# Nanobody replacements against a polymer-forming cytoskeletal protein

A tyrosine stood out among the glycines, threonines and isoleucines of the site studied on this polymer-forming cytoskeletal protein from Pseudomonadota. The binder was a nanobody, numbered sequentially rather than by an antibody scheme. All structures and binding changes were computed by a model, not measured.

Target: MFRKKTKLAEPTQPRRIASQLEPDVELVGDLSFSGLLQVKGNIYGNVIAPMDSDATLLIEPGATITGEVRAPYIQIKGKVTGDVFATKRIRINVGAIVIGNIHYEEIELDQGAHLAGRLISTKEERITD

Starting nanobody: EVQLVESGGGQVETGGSLRLSCQASGSINDKLILAWFRQRPGKEREFVATIAGIGDFKTYGSSVKGRFTISRDNAKSTVYLQMNSLKPEDTAVYYCYALEGERGSWGQGTQVTVSS

In the starting model, the nanobody's CDR2 lay against the target's Tyr44, and CDR1 and CDR3 met at the target's Ile99. Each variant was compared with its parent, the best design so far.

## T50L/A52G/I54L/Y97K

Predicted affinity fell sharply with T50L/A52G/I54L/Y97K. In the parent's CDR2, Thr50 touched the target's Thr81, and Ala52 and Ile54 its Tyr44, while Tyr97 in CDR3 hydrogen-bonded to the target's His114. The variant could not be placed reliably, leaving the cause unresolved.

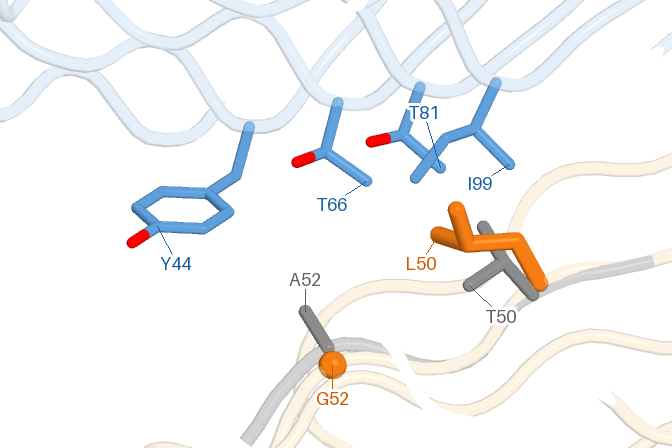
T50L and A52G laid onto the parent's pose near target Tyr44 and Thr81, with old side chains gray, new ones orange and target residues blue. Throughout, dashed lines are the polar contacts of just the one model drawn; the discussion ignores those that don't recur across predictions.

## T50N/A52S/T59V/Y97F

T50N/A52S/T59V/Y97F was computed to be strongly unfavorable. Phe97 lacked the hydroxyl for bonding to the target's His114, and Val59 replaced a CDR2 threonine resting on the target's Gly67. Again, no dependable pose emerged to explain the loss.

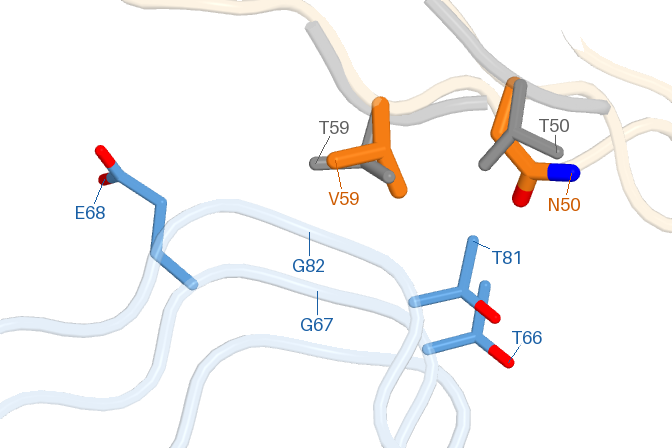
T59V and T50N near target Gly67 and Thr81.

## I54Y/F57N

The I54Y/F57N variant was predicted to bind much more weakly. Phe57 in CDR2 had covered the target's Tyr44, Gly45 and Thr66, whereas Asn57 reached only Tyr44. The new Tyr54 merely grazed the target's Glu26 and Tyr44, so its ring apparently did not make up for the lost packing.

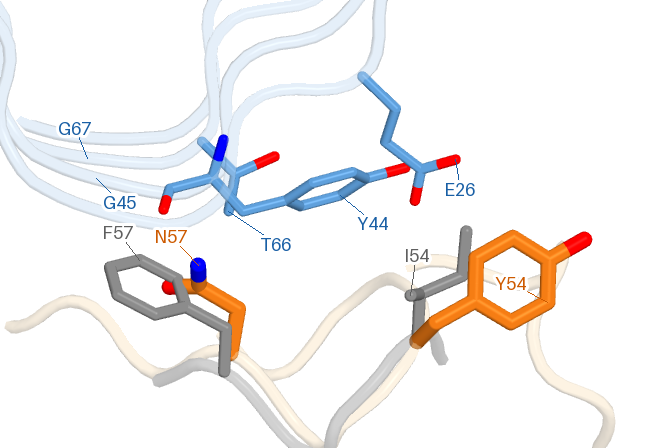
F57N and I54Y near target Glu26, Tyr44 and Thr66.

## G104D

Predicted affinity rose with G104D. The CDR3 glycine had no lasting contact, but aspartate packed against the target's His114 and hydrogen-bonded to it. A carboxylate is a good acceptor for a histidine NH, which probably explained the gain. This variant became the parent.

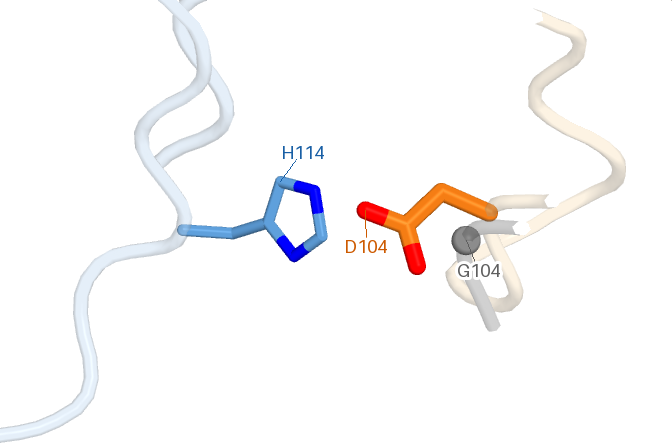
G104D beside target His114.

## I54G/F57V

By the model, I54G/F57V was far less likely to bind. Gly54 lost contact with the target's Tyr44, and Val57 kept Tyr44 and Thr66 but left Gly45 and Gly67. Valine is hydrophobic, but probably too short to cover this patch as a ring did.

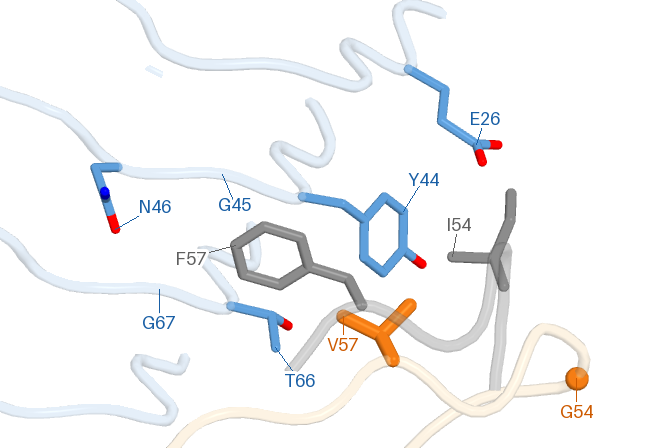
F57V and I54G near target Tyr44, Gly45, Thr66 and Gly67.

## I33T/A52I/T59S/L99F

I33T/A52I/T59S/L99F was computed to be unfavorable, although several contacts grew. Thr33 in CDR1 hydrogen-bonded to the target's Lys79, Ile52 added its Thr66, and Phe99 in CDR3 extended from its Ile99 to Ile97 and His114. Ser59, however, only brushed the target's Gly67, where threonine had packed. The contacts did not clearly explain the result.

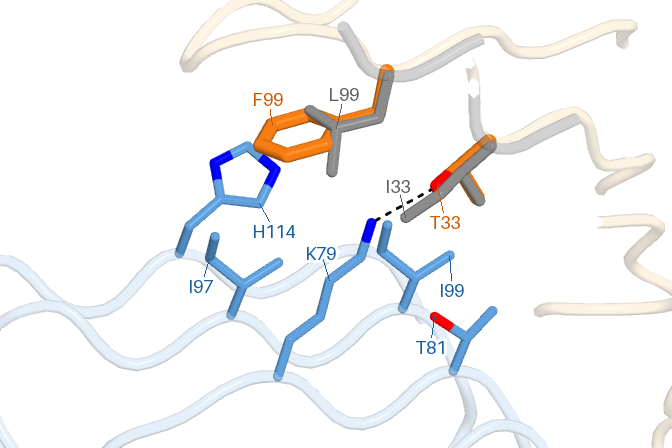
L99F and I33T near target Lys79, Ile97, Ile99 and His114.

## I54A/F57P

With I54A/F57P, predicted affinity dropped steeply. Ala54 fell short of the target's Tyr44, and Pro57 gave up the target's Gly45 and Gly67. Proline may also have strained the CDR2 backbone.

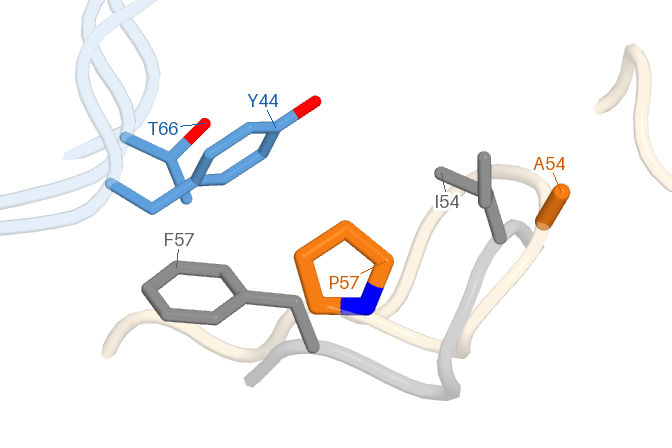
F57P and I54A near target Tyr44 and Thr66, with the parent laid onto the new pose.

## I33E/G55K/D56G/F57Y

I33E/G55K/D56G/F57Y was predicted to bind more tightly. Ile33 had only packed against the target's Lys79, whereas Glu33 formed a salt bridge with it. Tyr57 kept a ring over the target's Tyr44, Gly45 and Thr66, and CDR2 positions 55 and 56 had no persistent contact before or after. The charge pair was a plausible cause, though not isolated. All four replacements were carried forward.

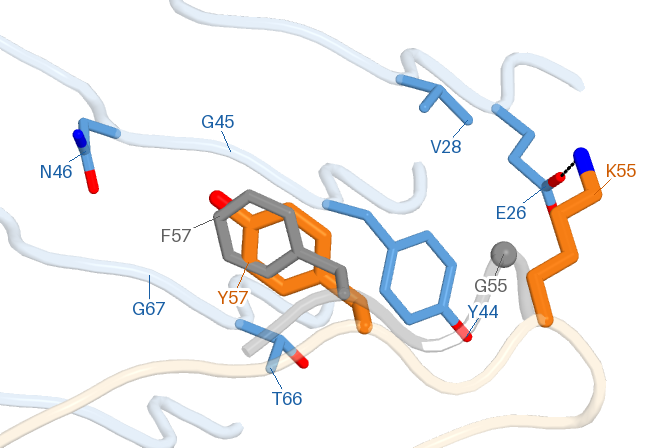
F57Y and G55K near target Glu26, Tyr44, Gly45 and Thr66.

## A52T/Y57L

The model made A52T/Y57L less likely to bind. Thr52 packed on the target's Thr66, which alanine had only skimmed, and Lys55 gained contact with the target's Tyr44. Leu57, though, held only Tyr44, suggesting that a branched chain was a poor substitute for a flat ring.

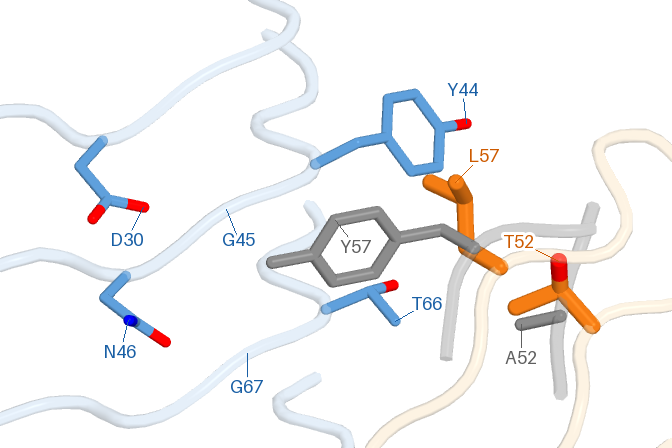
Y57L and A52T near target Tyr44, Gly45 and Thr66.

## L32P/L99Y

L32P/L99Y was computed to be favorable. In CDR3, Leu99 had touched only the target's Ile99, but Tyr99 also spanned its Ile97 and His114. That coverage may have helped, although phenylalanine had made the same contacts in an unfavorable variant. Neither residue at position 32 held a contact, but proline could have stiffened CDR1. The pair entered the parent.

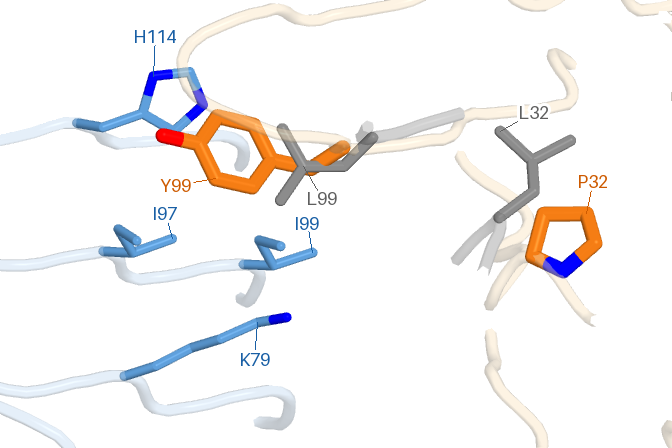
L99Y and L32P near target Lys79, Ile97, Ile99 and His114.

## T50Q/Y57Q/Y99L/D104Q

Predicted affinity fell a long way with T50Q/Y57Q/Y99L/D104Q. Gln57 lost the target's Gly45 and a hydrogen bond that Tyr57 made to its Asn46 in this parent. Leu99 retreated from the target's Ile97 and His114. Gln104 still bonded to His114, Gln50 gained a bond to the target's Thr81, and Lys55 paired with its Glu26. These polar contacts apparently could not offset the loss of two rings.

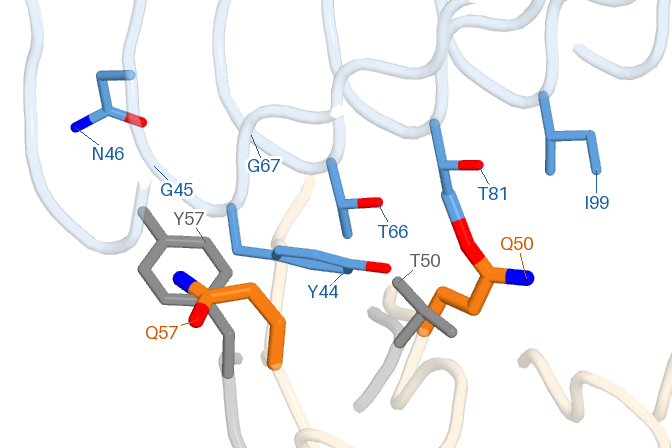
Y57Q and T50Q near target Tyr44, Asn46, Thr66 and Thr81.

## E33Q/Y57G

E33Q/Y57G was predicted to bind more weakly. Neutral Gln33 gave up the salt bridge to the target's Lys79, and Gly57 scarcely met its Tyr44 and Thr66. A new salt bridge from Lys55 to the target's Glu26 may have softened the loss, but the contacts did not explain why it was milder than with several larger residues at 57.

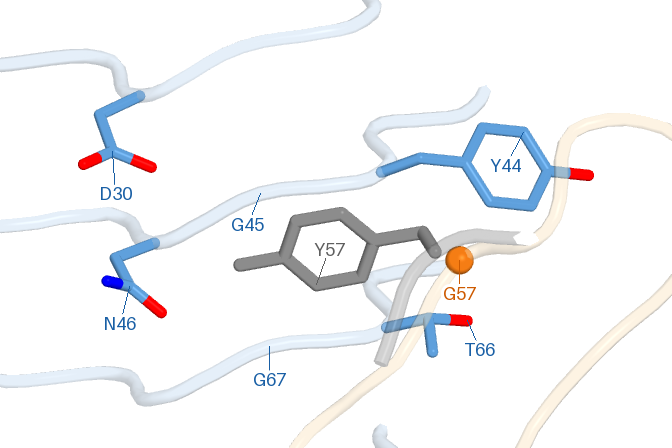
Y57G near target Tyr44, Gly45, Asn46 and Thr66.

## Y57D/Y97F

The computed effect of Y57D/Y97F was strongly unfavorable. Asp57 retained only the target's Tyr44 and put a charge on a largely uncharged patch. Phe97 still packed on the target's Ile99 and Ala116 but lost the hydrogen bond to His114. Either replacement could have been costly.

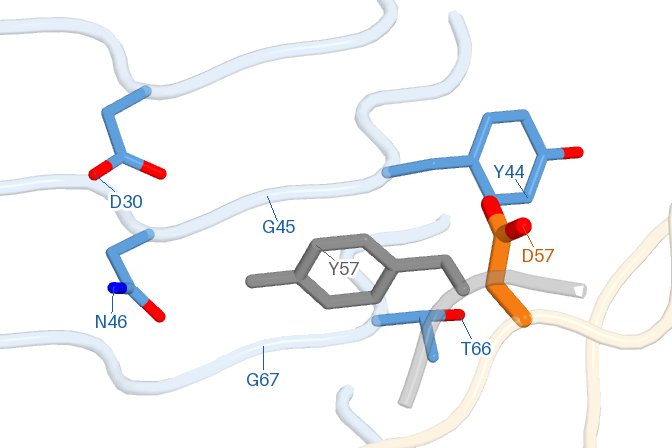
Y57D near target Tyr44, Gly45, Asn46 and Thr66.

## Y99L/D104P

Y99L/D104P was much less likely to bind, by the model. Leu99 touched only the target's Ile99, and Pro104 could not form aspartate's hydrogen bond. Both positions thus let go of the target's His114, consistent with that residue anchoring CDR3.

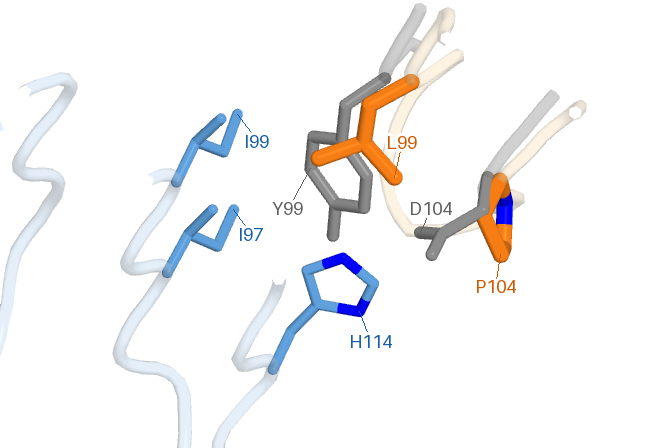
Y99L and D104P near target Ile97, Ile99 and His114.

## G53S

G53S left predicted affinity essentially unchanged. The CDR2 glycine had only grazed the target's Tyr44, and serine made no regular contact. Ala52 settled against Tyr44 and Lys55 against the target's Val28, with no evident benefit. The parent was retained.

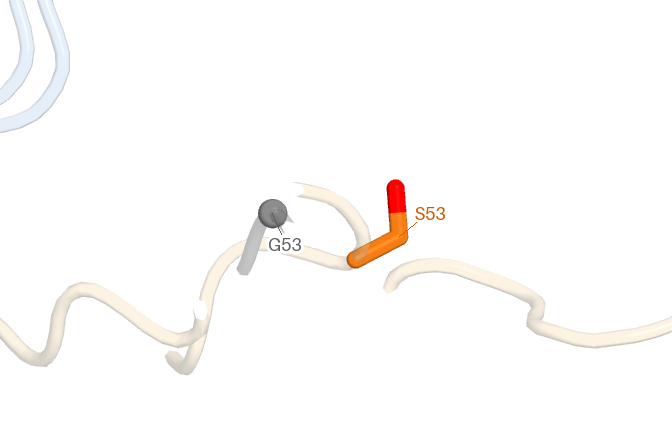
G53S, with the parent laid onto the new pose and no target residue close enough to draw.

## E33R/T50R

E33R/T50R was predicted to bind far more weakly. Arg33 replaced the partner of the target's Lys79 with a like charge, and Arg50 put a long, charged chain where threonine had met the target's Thr81. Repulsion and crowding were plausible, but no trustworthy pose was available to show them.

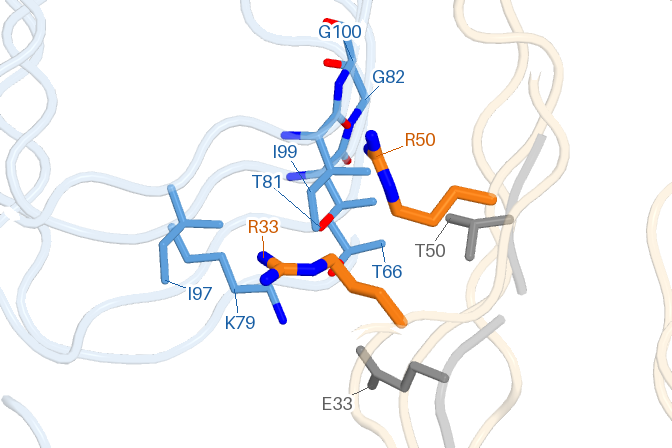
T50R and E33R laid onto the parent's pose near target Lys79 and Thr81.

## The resulting design

The best design carried L32P/I33E/G55K/D56G/F57Y/L99Y/G104D. It was predicted to bind far more tightly than the start, with a confidently modelled interface.

Final nanobody: EVQLVESGGGQVETGGSLRLSCQASGSINDKPELAWFRQRPGKEREFVATIAGIKGYKTYGSSVKGRFTISRDNAKSTVYLQMNSLKPEDTAVYYCYAYEGERDSWGQGTQVTVSS

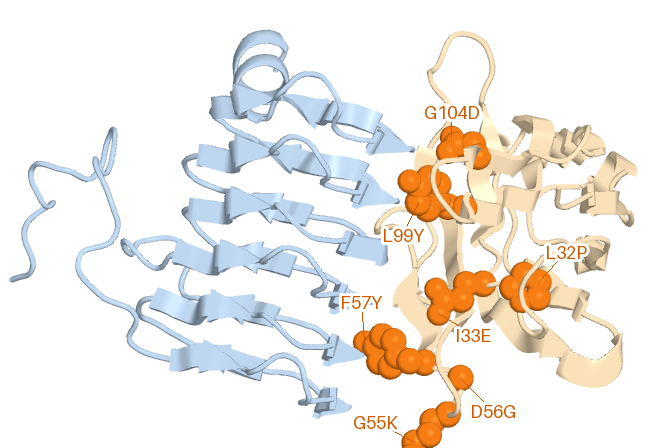
The final complex, with the target pale blue, the nanobody pale orange and side chains that differ from the start as orange spheres.

## What the predictions favored

The predictions favored an aromatic ring at nanobody position 57, lying over the target's Tyr44, Gly45 and Thr66, with tyrosine also able to bond to Asn46. Every variant lacking that ring fared worse, though each carried other replacements too.

Around the target's Ile97, Ile99 and His114, the model favored nanobody Tyr97 and Tyr99 for packing, with Tyr97 and Asp104 hydrogen-bonding to the histidine. Only Asp104 was shown to help on its own. Opposite the target's Lys79, the preferred design had an acidic residue, Glu33.

The nanobody framework supplied contacts that were never varied. Phe37 and Phe47 packed on the target's Ile99 and nearby glycines, Glu46 paired with its Arg118, and Lys65 with its Glu68.

The predictions argued against non-aromatic residues at nanobody position 57, a positive charge facing the target's Lys79, and removing hydrogen bonds to its His114. Nanobody Thr50, Ala52, Ile54 and Thr59 were replaced only in unfavorable combinations, so keeping them was the cautious choice.